# An antibody Fv against a mixed acidic and aliphatic surface of AlpA

A surface that sets carboxylates beside aliphatic side chains poses an awkward problem for a binder. Covering the hydrocarbon is favorable, but doing so can strip water from the neighboring charges, which is costly. The site in this study, on the DNA-binding transcriptional regulator AlpA from Comamonadaceae, was a largely helical surface of this kind.

The target sequence was: MKRKEEAQIKEDQPMPSPTMPRLLTLEQVLELTTISRSTWYRGVKARVYPQAVKISARRRAWREDQIARLVA

The starting antibody Fv was: VH: EVQLVESGGALVQPGRSLRLSCAASGFPFRFYPMHWVRQAPGKGLEWVSGIDKSGTPLGYADSVKGRFTISRDNAKNSLYLQVNSLRAEDTALYYCVKGKPIRIGPDGIGDVLDYWGQGTLVTVSS VL: DIVMTQFPLSLPVTPGEPASISCRSSQSLVNSDGYNLLDWYLQKPGQSPQLLIYLASNRFSGVPDRFSGSGSGTDFTLKISRVEAEDVGVYYCMQFFGGRTFGQGTRLEIK

Backbone model:
């Protein structure tokens, strides 16, 4: 049974990790949360879900630790 | 990309014990339920046990209850099956299997068996 | 325990023709939210099983659209619209409503 936690306290930017953060692709995030792409991005825009980290000009990812808290 | 490599299968006498291992890579292991499924030679598939992402067993087949223990080590990306008091009927190829979370209701999450290893053979013979 | 019964157990098919495999459970597999907790797997000769269909009717990623699943409650069907040589193997249904239980398998062969 998946549990959801609100990520709204972490609003503007992800906090820097003290080491290199492990990252998840969008496809991995959608699989783990079982949330549709459109709902996910709507929640990101509304700051209900964690903000993406740009890993290149065209690639985005999400911090593993933030997703872990969301799907705990 | 996803890889599941089982090991620890052997030829053993009845009453002995083995520890089966599965090394996982190519996916964020700690987020996924994992399973063991076995197949006796020339026979069908039998689910043996599963374990959730936190390390809580999901259950055991009646045929193995009290003798088999599933566990995982998320730091090592590894799944284990301790198989004790082995019997001839435990002879089988043991598959390590990845679960994929799927939605089965507004608050309900189940999982499907989306990737299977090649298996490790346990033969129990006197 | 939930018993899963498949029929036929052996299914010889001419290439290009359709095939139909049935799976019956000893109790309903519909959960409180209306989902049928029934999956289909294929084990090709010498290979590990692979997921084909989940929740009775959803094709898994990469599965050709000639495969379809249907049914609800206690009666489920896997159909192959035009059998190809690569479809040879043993097909298993599996319930996950209570524990996990496979059917005994249906061996599909080219005759």
């Amino acid at each position: 049974m998946k549990r959801k936690e609100e990520a709204q306290i972490k609003e503007d930017q992800p906090m820097p990790s003290p080491t290199m953060p492990r990252l998840l692709t969008l496809e991995q995030v959608l699989e783990l949360t079982t949330i549709s792409r459109s709902t996910w991005y709507r929640g990101v825009k509304a700051r209900v879900y964690p903000q993406a980290v740009k890993i290149s000009a065209r690639r985005r990812a999400w911090r593993e630790d933030q997703i872990a808290r969301l799907v705990a | 990309e996803v890889q599941l490599v089982e090991s620890g299968g052997a030829l053993v006498q009845p009453g002995r014990s083995l520890r089966l291992s599965c090394a996982a890579s190519g996916f964020p292991f700690r987020f996924y339920p994992m399973h063991w499924v076995r197949q006796a030679p020339g026979k069908g598939l039998e689910w043996v046990s599963g374990i959730d992402k936190s390390g809580t067993p999901l259950g055991y087949a009646d045929s193995v209850k009290g003798r088999f223990t599933i566990s995982r080590d998320n730091a090592k990306n590894s799944l284990y099956l301790q198989v004790n008091s082995l019997r001839a009927e435990d002879t089988a190829l043991y598959y390590c299997v990845k679960g994929k979370p799927i939605r089965i209701g507004p608050d309900g999450i189940g999982d499907v068996l989306d990737y299977w290893g090649q298996g490790t053979l346990v033969t129990v013979s006197s | 325990d939930i018993v899963m019964t498949q029929f036929p157990l052996s299914l010889p098919v001419t290439p290009g023709e359709p095939a139909s495999i049935s799976c019956r459970s000893s109790q309903s597999l519909v959960n409180s939210d209306g989902y049928n907790l029934l999956d289909w797997y294929l084990q090709k000769p010498g290979q590990s099983p692979q997921l084909l269909i989940y929740l009775a009717s959803n094709r898994f990623s990469g599965v050709p659209d000639r495969f379809s699943g249907s049914g609800s409650g206690t009666d489920f069907t896997l159909k192959i619209s035009r059998v190809e040589a690569e479809d040879v193997g043993v097909y298993y249904c599996m319930q996950f409503f209570g524990g996990r239980t496979f059917g005994q398998g249906t061996r599909l062969e080219i005759k």

All structures and binding effects described here were inferred by computation, and none was observed in an experiment. Binder residues are marked HC (heavy chain) or LC (light chain) and are numbered sequentially along each chain, without an antibody numbering scheme. Each step applied substitutions to the working design, meaning the best design up to that point.

## 1. HC Arg30Val and Tyr32Lys

For the variant with HC Arg30Val and Tyr32Lys, predicted affinity fell relative to the starting design. The substitutions removed a guanidinium group and an aromatic ring from CDR-H1, the first hypervariable loop of the heavy chain. Neither design could be placed reliably on the target, so no contact could account for the decline. The starting sequence remained the working design.

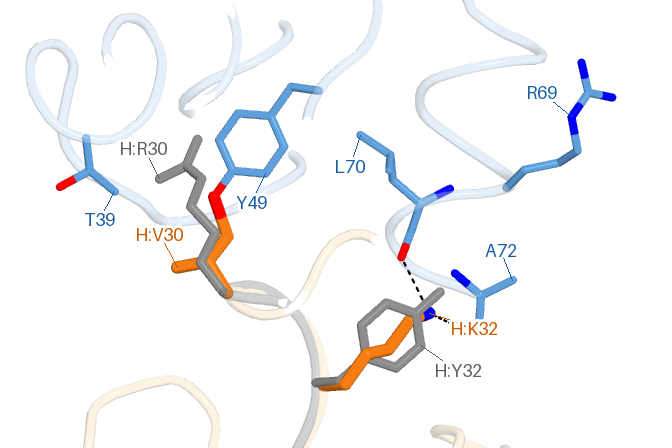
HC Arg30Val and Tyr32Lys, with the earlier binder superposed on the variant's pose, showing old side chains in gray, new ones in orange, and target Thr39, Tyr49, Arg69, Leu70 and Ala72 in blue. The close-ups each come from a single predicted structure, whose polar contacts are dashed; the text counts only contacts that most of the models share.

## 2. HC Phe31Ile

After HC Phe31Ile, the binder showed a computed loss in affinity. This CDR-H1 position stayed hydrophobic, but its flat ring gave way to a β-branched side chain, which holds its bulk near the backbone. The binding geometry was uncertain both before and after, leaving the cause open, and phenylalanine was retained.

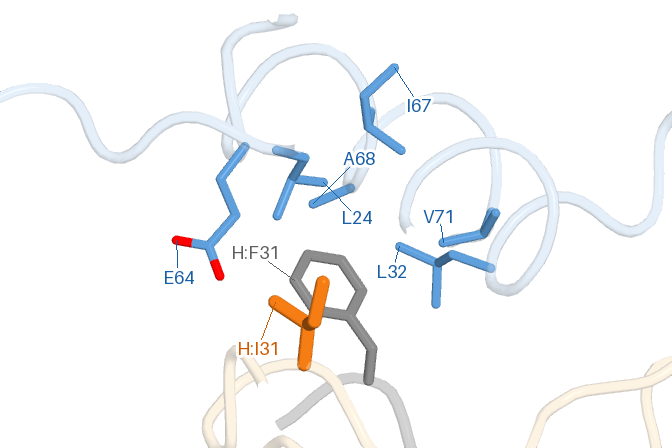
HC Phe31Ile with target Leu24, Leu32, Glu64, Ile67, Ala68 and Val71.

## 3. HC Tyr32Asp

The next case was HC Tyr32Asp, which tended to worsen predicted binding. Again, neither design had a well-defined pose. An added carboxylate might suit an acidic site poorly, but the variant with lysine here had also declined, so loss of the tyrosine was the simpler shared explanation. The substitution was discarded.

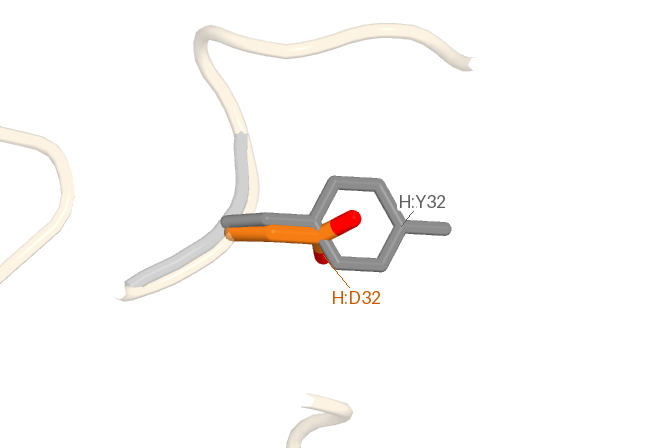
HC Tyr32Asp, with the earlier binder superposed on the variant's pose and no target residue near enough to draw.

## 4. HC Lys100Arg and Val112Thr

Together, HC Lys100Arg and Val112Thr boosted modelled affinity for the target. With these CDR-H3 substitutions, the Fv took up a well-defined pose for the first time. HC Arg100 lay against target Glu31 and formed a salt bridge with it, whereas HC Thr112 made no persistent contact.

Arginine keeps the charge of lysine but spreads it over a planar group that reaches farther and can donate paired hydrogen bonds to a carboxylate. That was a plausible source of the gain, although an indirect effect of the threonine could not be excluded. Both substitutions entered the working design.

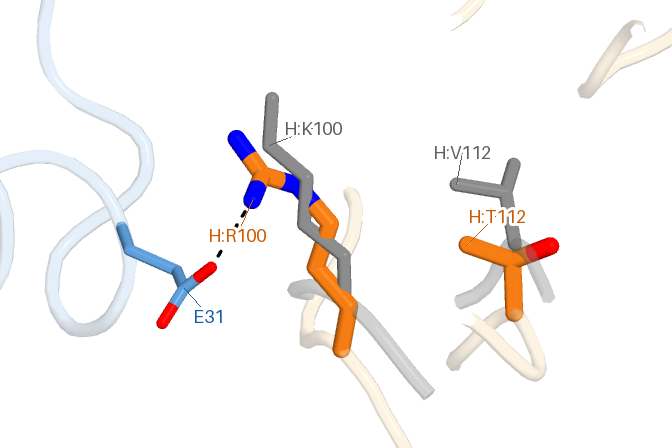
HC Lys100Arg and Val112Thr with target Glu31.

## 5. HC Tyr32Lys and Ile109Val

For the variant with HC Tyr32Lys and Ile109Val, predicted affinity fell far below that of the working design. HC Tyr32 had hydrogen-bonded to target Glu31 while resting against both Glu31 and Leu32, and HC Ile109 in CDR-H3 had leaned on target Thr34. The variant had no dependable pose.

Tyrosine suited this boundary between polar and nonpolar surface because it offered both a hydroxyl and a broad ring. Lysine probably could not replace that combination, though shortening the isoleucine may also have contributed. Neither change was kept.

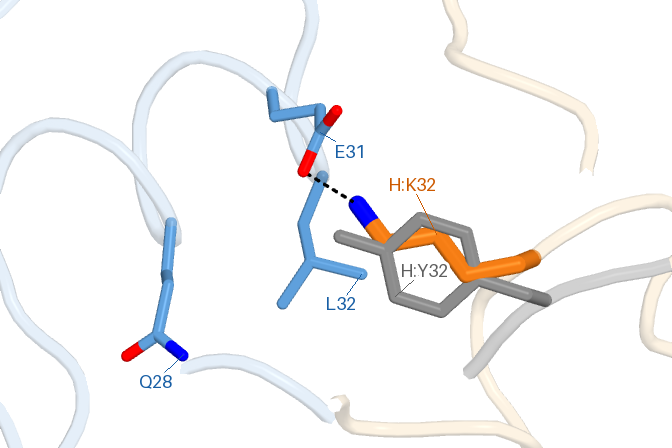
HC Tyr32Lys with target Gln28, Glu31 and Leu32.

## 6. HC Lys53Arg and Pro101Val

After HC Lys53Arg and Pro101Val, the binder showed a large loss in computed affinity, and its placement became uncertain. HC Lys53 in CDR-H2 had donated a hydrogen bond to the backbone of target Val71. HC Pro101 in CDR-H3 had only grazed target Glu31, Leu32 and Thr34. The bulkier arginine may have fitted poorly, or the loop may have needed the backbone restraint of proline. The pair was dropped.

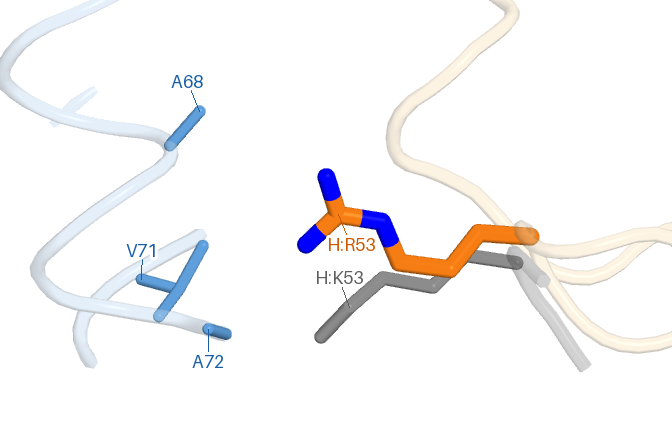
HC Lys53Arg with target Ala68, Val71 and Ala72.

## 7. HC Asp114Ser

This step concerned HC Asp114Ser, which tended to leave predicted binding alone. The CDR-H3 aspartate had sat near target Glu31, a like charge, while the serine made no lasting contact. Removing such a pairing can help, but here the repulsion was perhaps weak, or its relief was offset by a cost within the antibody. The working design kept the aspartate.

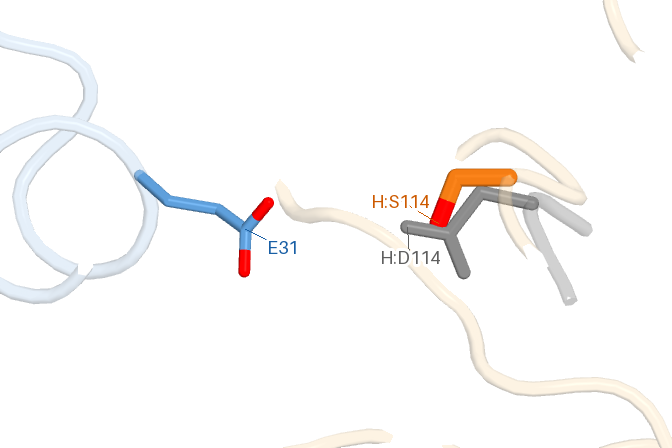
HC Asp114Ser with target Glu31.

## 8. HC Arg30Trp and Ile109His

The combination of HC Arg30Trp and Ile109His severely compromised modelled affinity. HC Arg30 had lain along target Glu64 and formed a salt bridge with it, which neutral tryptophan could not do. Histidine put a polar ring where HC Ile109 had met target Thr34. No reliable pose remained, and either change could have been responsible. Both were rejected.

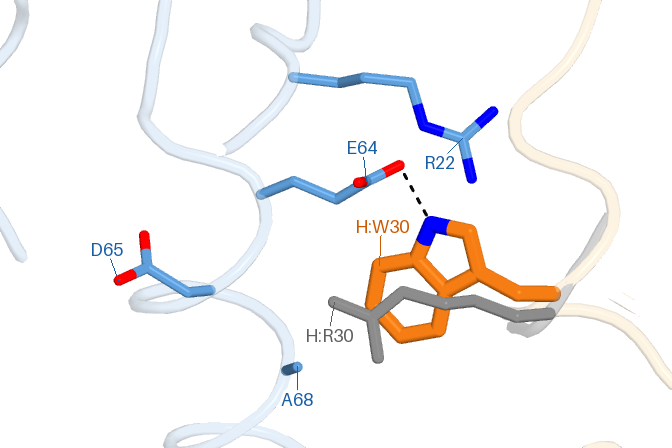
HC Arg30Trp with target Arg22, Glu64, Asp65 and Ala68.

## 9. HC Arg100Asn and Arg103Gln

With HC Arg100Asn and Arg103Gln, expected affinity dropped steeply relative to the working design. HC Arg100 had been paired with target Glu31, and HC Arg103 had hydrogen-bonded to target Thr34. The replacement amides could still form hydrogen bonds in principle, but they were shorter and uncharged, and the variant could no longer be positioned with confidence. This step could not divide the loss between the arginines, and both stayed in the working design.

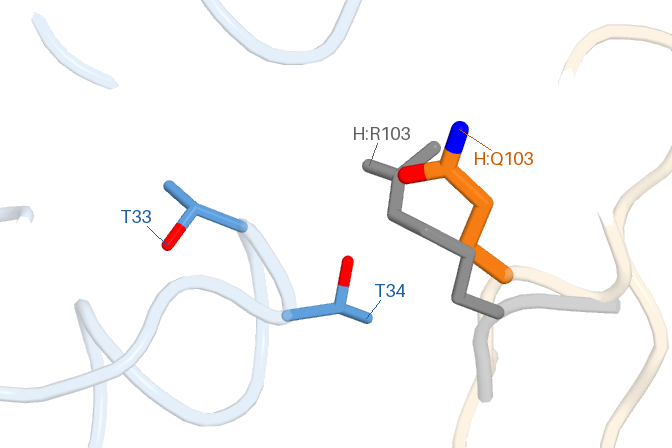
HC Arg103Gln, with the variant superposed on the earlier design's pose, alongside target Thr33 and Thr34.

## 10. HC Phe31Leu

After HC Phe31Leu, the binder showed a predicted gain in affinity over the working design. The phenylalanine had spread across target Leu24, Leu32, Glu64, Ala68 and Val71, whereas leucine touched only Leu32, Glu64 and Ala68.

The extent of contact therefore did not explain the gain. Leucine may have settled against the helices with less strain. Its isomer isoleucine had done worse than phenylalanine in step 2, albeit in an earlier background, which suggested that shape mattered as well as size. Leucine was carried forward.

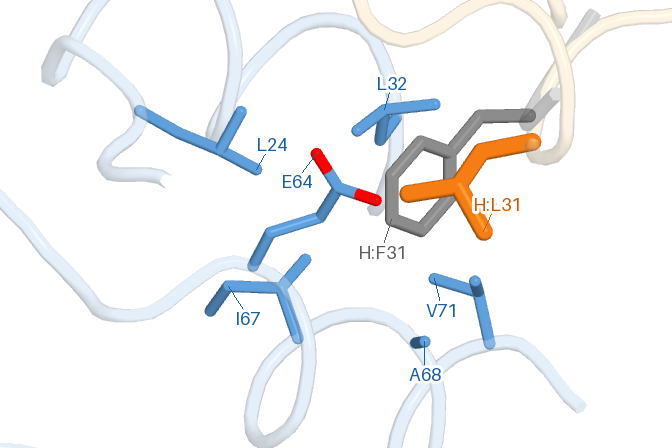
HC Phe31Leu with target Leu24, Leu32, Glu64, Ile67, Ala68 and Val71.

## 11. HC Pro33Val and LC Gly98Asn

Next came HC Pro33Val with LC Gly98Asn, a pair that tended to improve computed binding. Neither position, in CDR-H1 and CDR-L3 respectively, engaged the target consistently before or after. Replacing proline or glycine alters the conformations open to a backbone, so an effect on loop shape was possible, but the contacts gave no explanation. Both substitutions were adopted, with their separate contributions unknown.

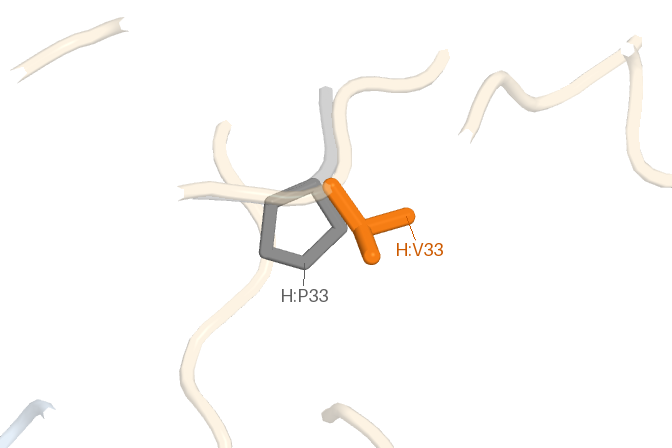
HC Pro33Val, with no target residue near enough to draw.

## 12. HC Gly108Lys

The HC Gly108Lys substitution raised predicted affinity for the target. This CDR-H3 position had no stable contact as either glycine or lysine, so the benefit appeared to be indirect. Lysine might have narrowed the loop's range of conformations or added a longer-range attraction to the acidic site. It joined the working design.

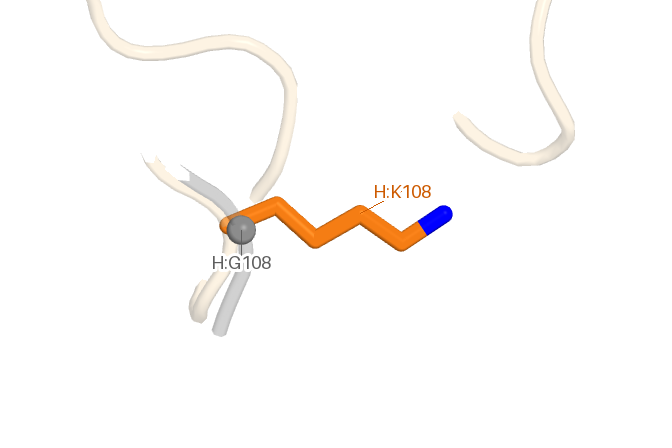
HC Gly108Lys, with no target residue within drawing distance.

## 13. HC Leu31Phe and Pro101Lys

For the variant with HC Leu31Phe and Pro101Lys, modelled affinity fell sharply. The restored phenylalanine kept the contacts of leucine and also reached target Val71. HC Lys101 pressed against target Leu32, which proline had only brushed. Elsewhere, HC Pro28 gained contact with target Leu32, and HC Lys53 gained a hydrogen bond to the backbone of target Ala72.

These additions did not account for the loss. Reversing step 10 probably cost something, and removing the proline may have loosened CDR-H3, as it may have in step 6. The working design was unchanged.

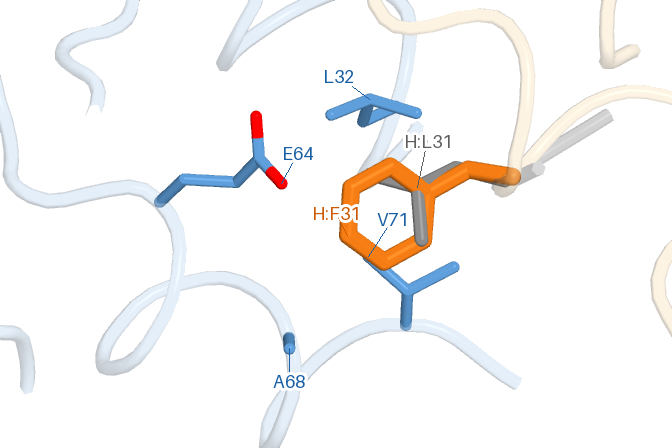
HC Leu31Phe with target Leu32, Glu64, Ala68 and Val71.

## 14. HC Arg103Val

After HC Arg103Val, the binder suffered a large loss in predicted affinity. Valine still touched target Thr34, but it could not make the hydrogen bond that arginine had supplied. Because this substitution was made alone, it indicated that nonpolar contact was a poor replacement here, whether the missing feature was the hydrogen bond, the charge or the reach. Arginine was retained.

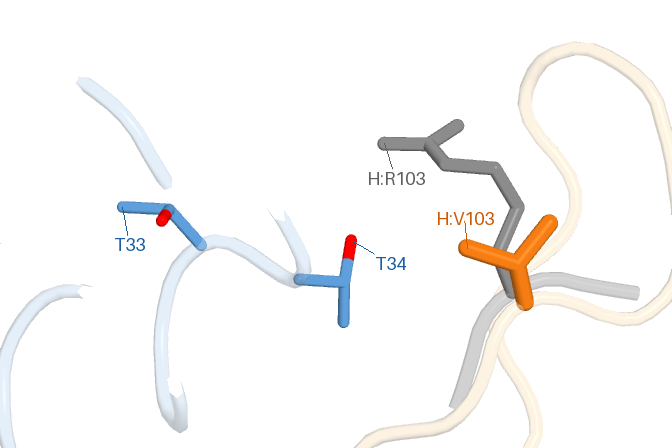
HC Arg103Val with target Thr33 and Thr34.

## 15. HC Arg100Asn

Taken alone, HC Arg100Asn tended to worsen computed binding greatly. Asparagine remained against target Glu31, but the salt bridge was gone, which pointed to the ion pair as the valuable part of the contact. Charge might not have been sufficient, since the designs with lysine here had lacked a defined pose, although they also differed at HC position 112. The working design kept arginine.

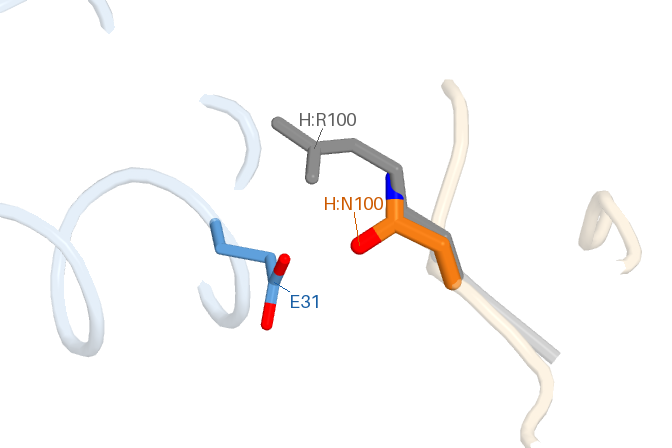
HC Arg100Asn with target Glu31.

## 16. LC Val30Leu

The LC Val30Leu substitution left predicted affinity essentially intact. Neither side chain at this CDR-L1 position made sustained contact with the target, so the extra methylene presumably had little to act on. The substitution was not carried forward.

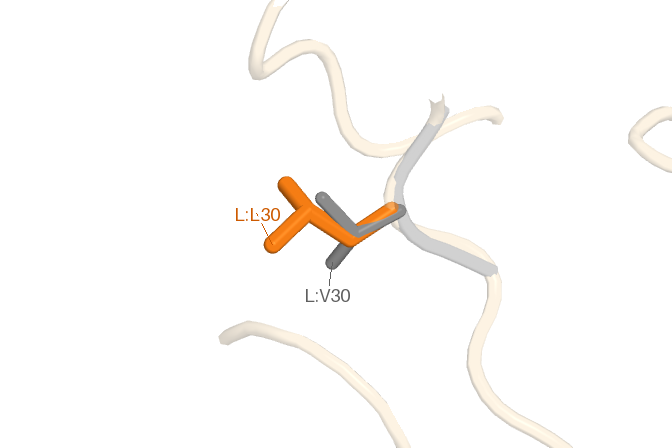
LC Val30Leu, with no target residue close enough to appear.

## What the target asked of a binder

The best design overall was the one reached in step 12. It carried HC Phe31Leu, Pro33Val, Lys100Arg, Gly108Lys and Val112Thr, together with LC Gly98Asn. It was predicted to bind far better than the starting Fv, and its interface was modelled with confidence.

Its sequence was: VH: EVQLVESGGALVQPGRSLRLSCAASGFPFRLYVMHWVRQAPGKGLEWVSGIDKSGTPLGYADSVKGRFTISRDNAKNSLYLQVNSLRAEDTALYYCVKGRPIRIGPDKIGDTLDYWGQGTLVTVSS VL: DIVMTQFPLSLPVTPGEPASISCRSSQSLVNSDGYNLLDWYLQKPGQSPQLLIYLASNRFSGVPDRFSGSGSGTDFTLKISRVEAEDVGVYYCMQFFNGRTFGQGTRLEIK

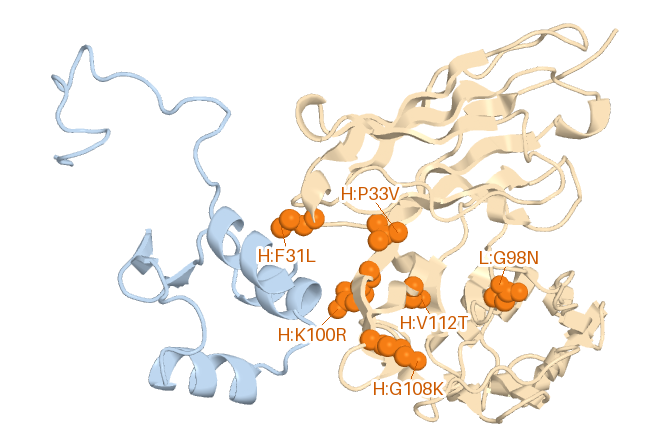
The whole final complex, with the target in pale blue, the binder in pale orange, and side chains that differ from the start as orange spheres.

The predictions favored a heavy-chain interface that met the target's glutamates with positive charge. Target Glu31 formed salt bridges with HC Lys98 and Arg100 and a hydrogen bond with HC Tyr32, while target Glu64 paired with HC Arg30. Long hydrogen-bond donors served other parts of the site, HC Arg103 at target Thr34 and HC Lys53 at the backbone of target Val71. Single substitutions supported arginine at HC positions 100 and 103 most strongly, and also tyrosine at HC position 32. The evidence for HC Arg30 and Lys53 came from paired changes, and HC Lys98 was never varied.

For the aliphatic surface around target Leu32 and Ala68, the predictions preferred leucine at HC position 31, with HC Pro28 lying against target Leu24 and Glu64 nearby. They also favored some loop substitutions that made no direct contact, most clearly HC Gly108Lys.

The predictions argued against exchanging the interface arginines for neutral residues, putting a charge in place of HC Tyr32, or using isoleucine or phenylalanine at HC position 31. They also suggested caution at HC Pro101 and Ile109, although neither was changed alone. Added contacts were no guarantee of better predicted binding, which seemed to depend more on matching each side chain's charge and shape to the target group it faced.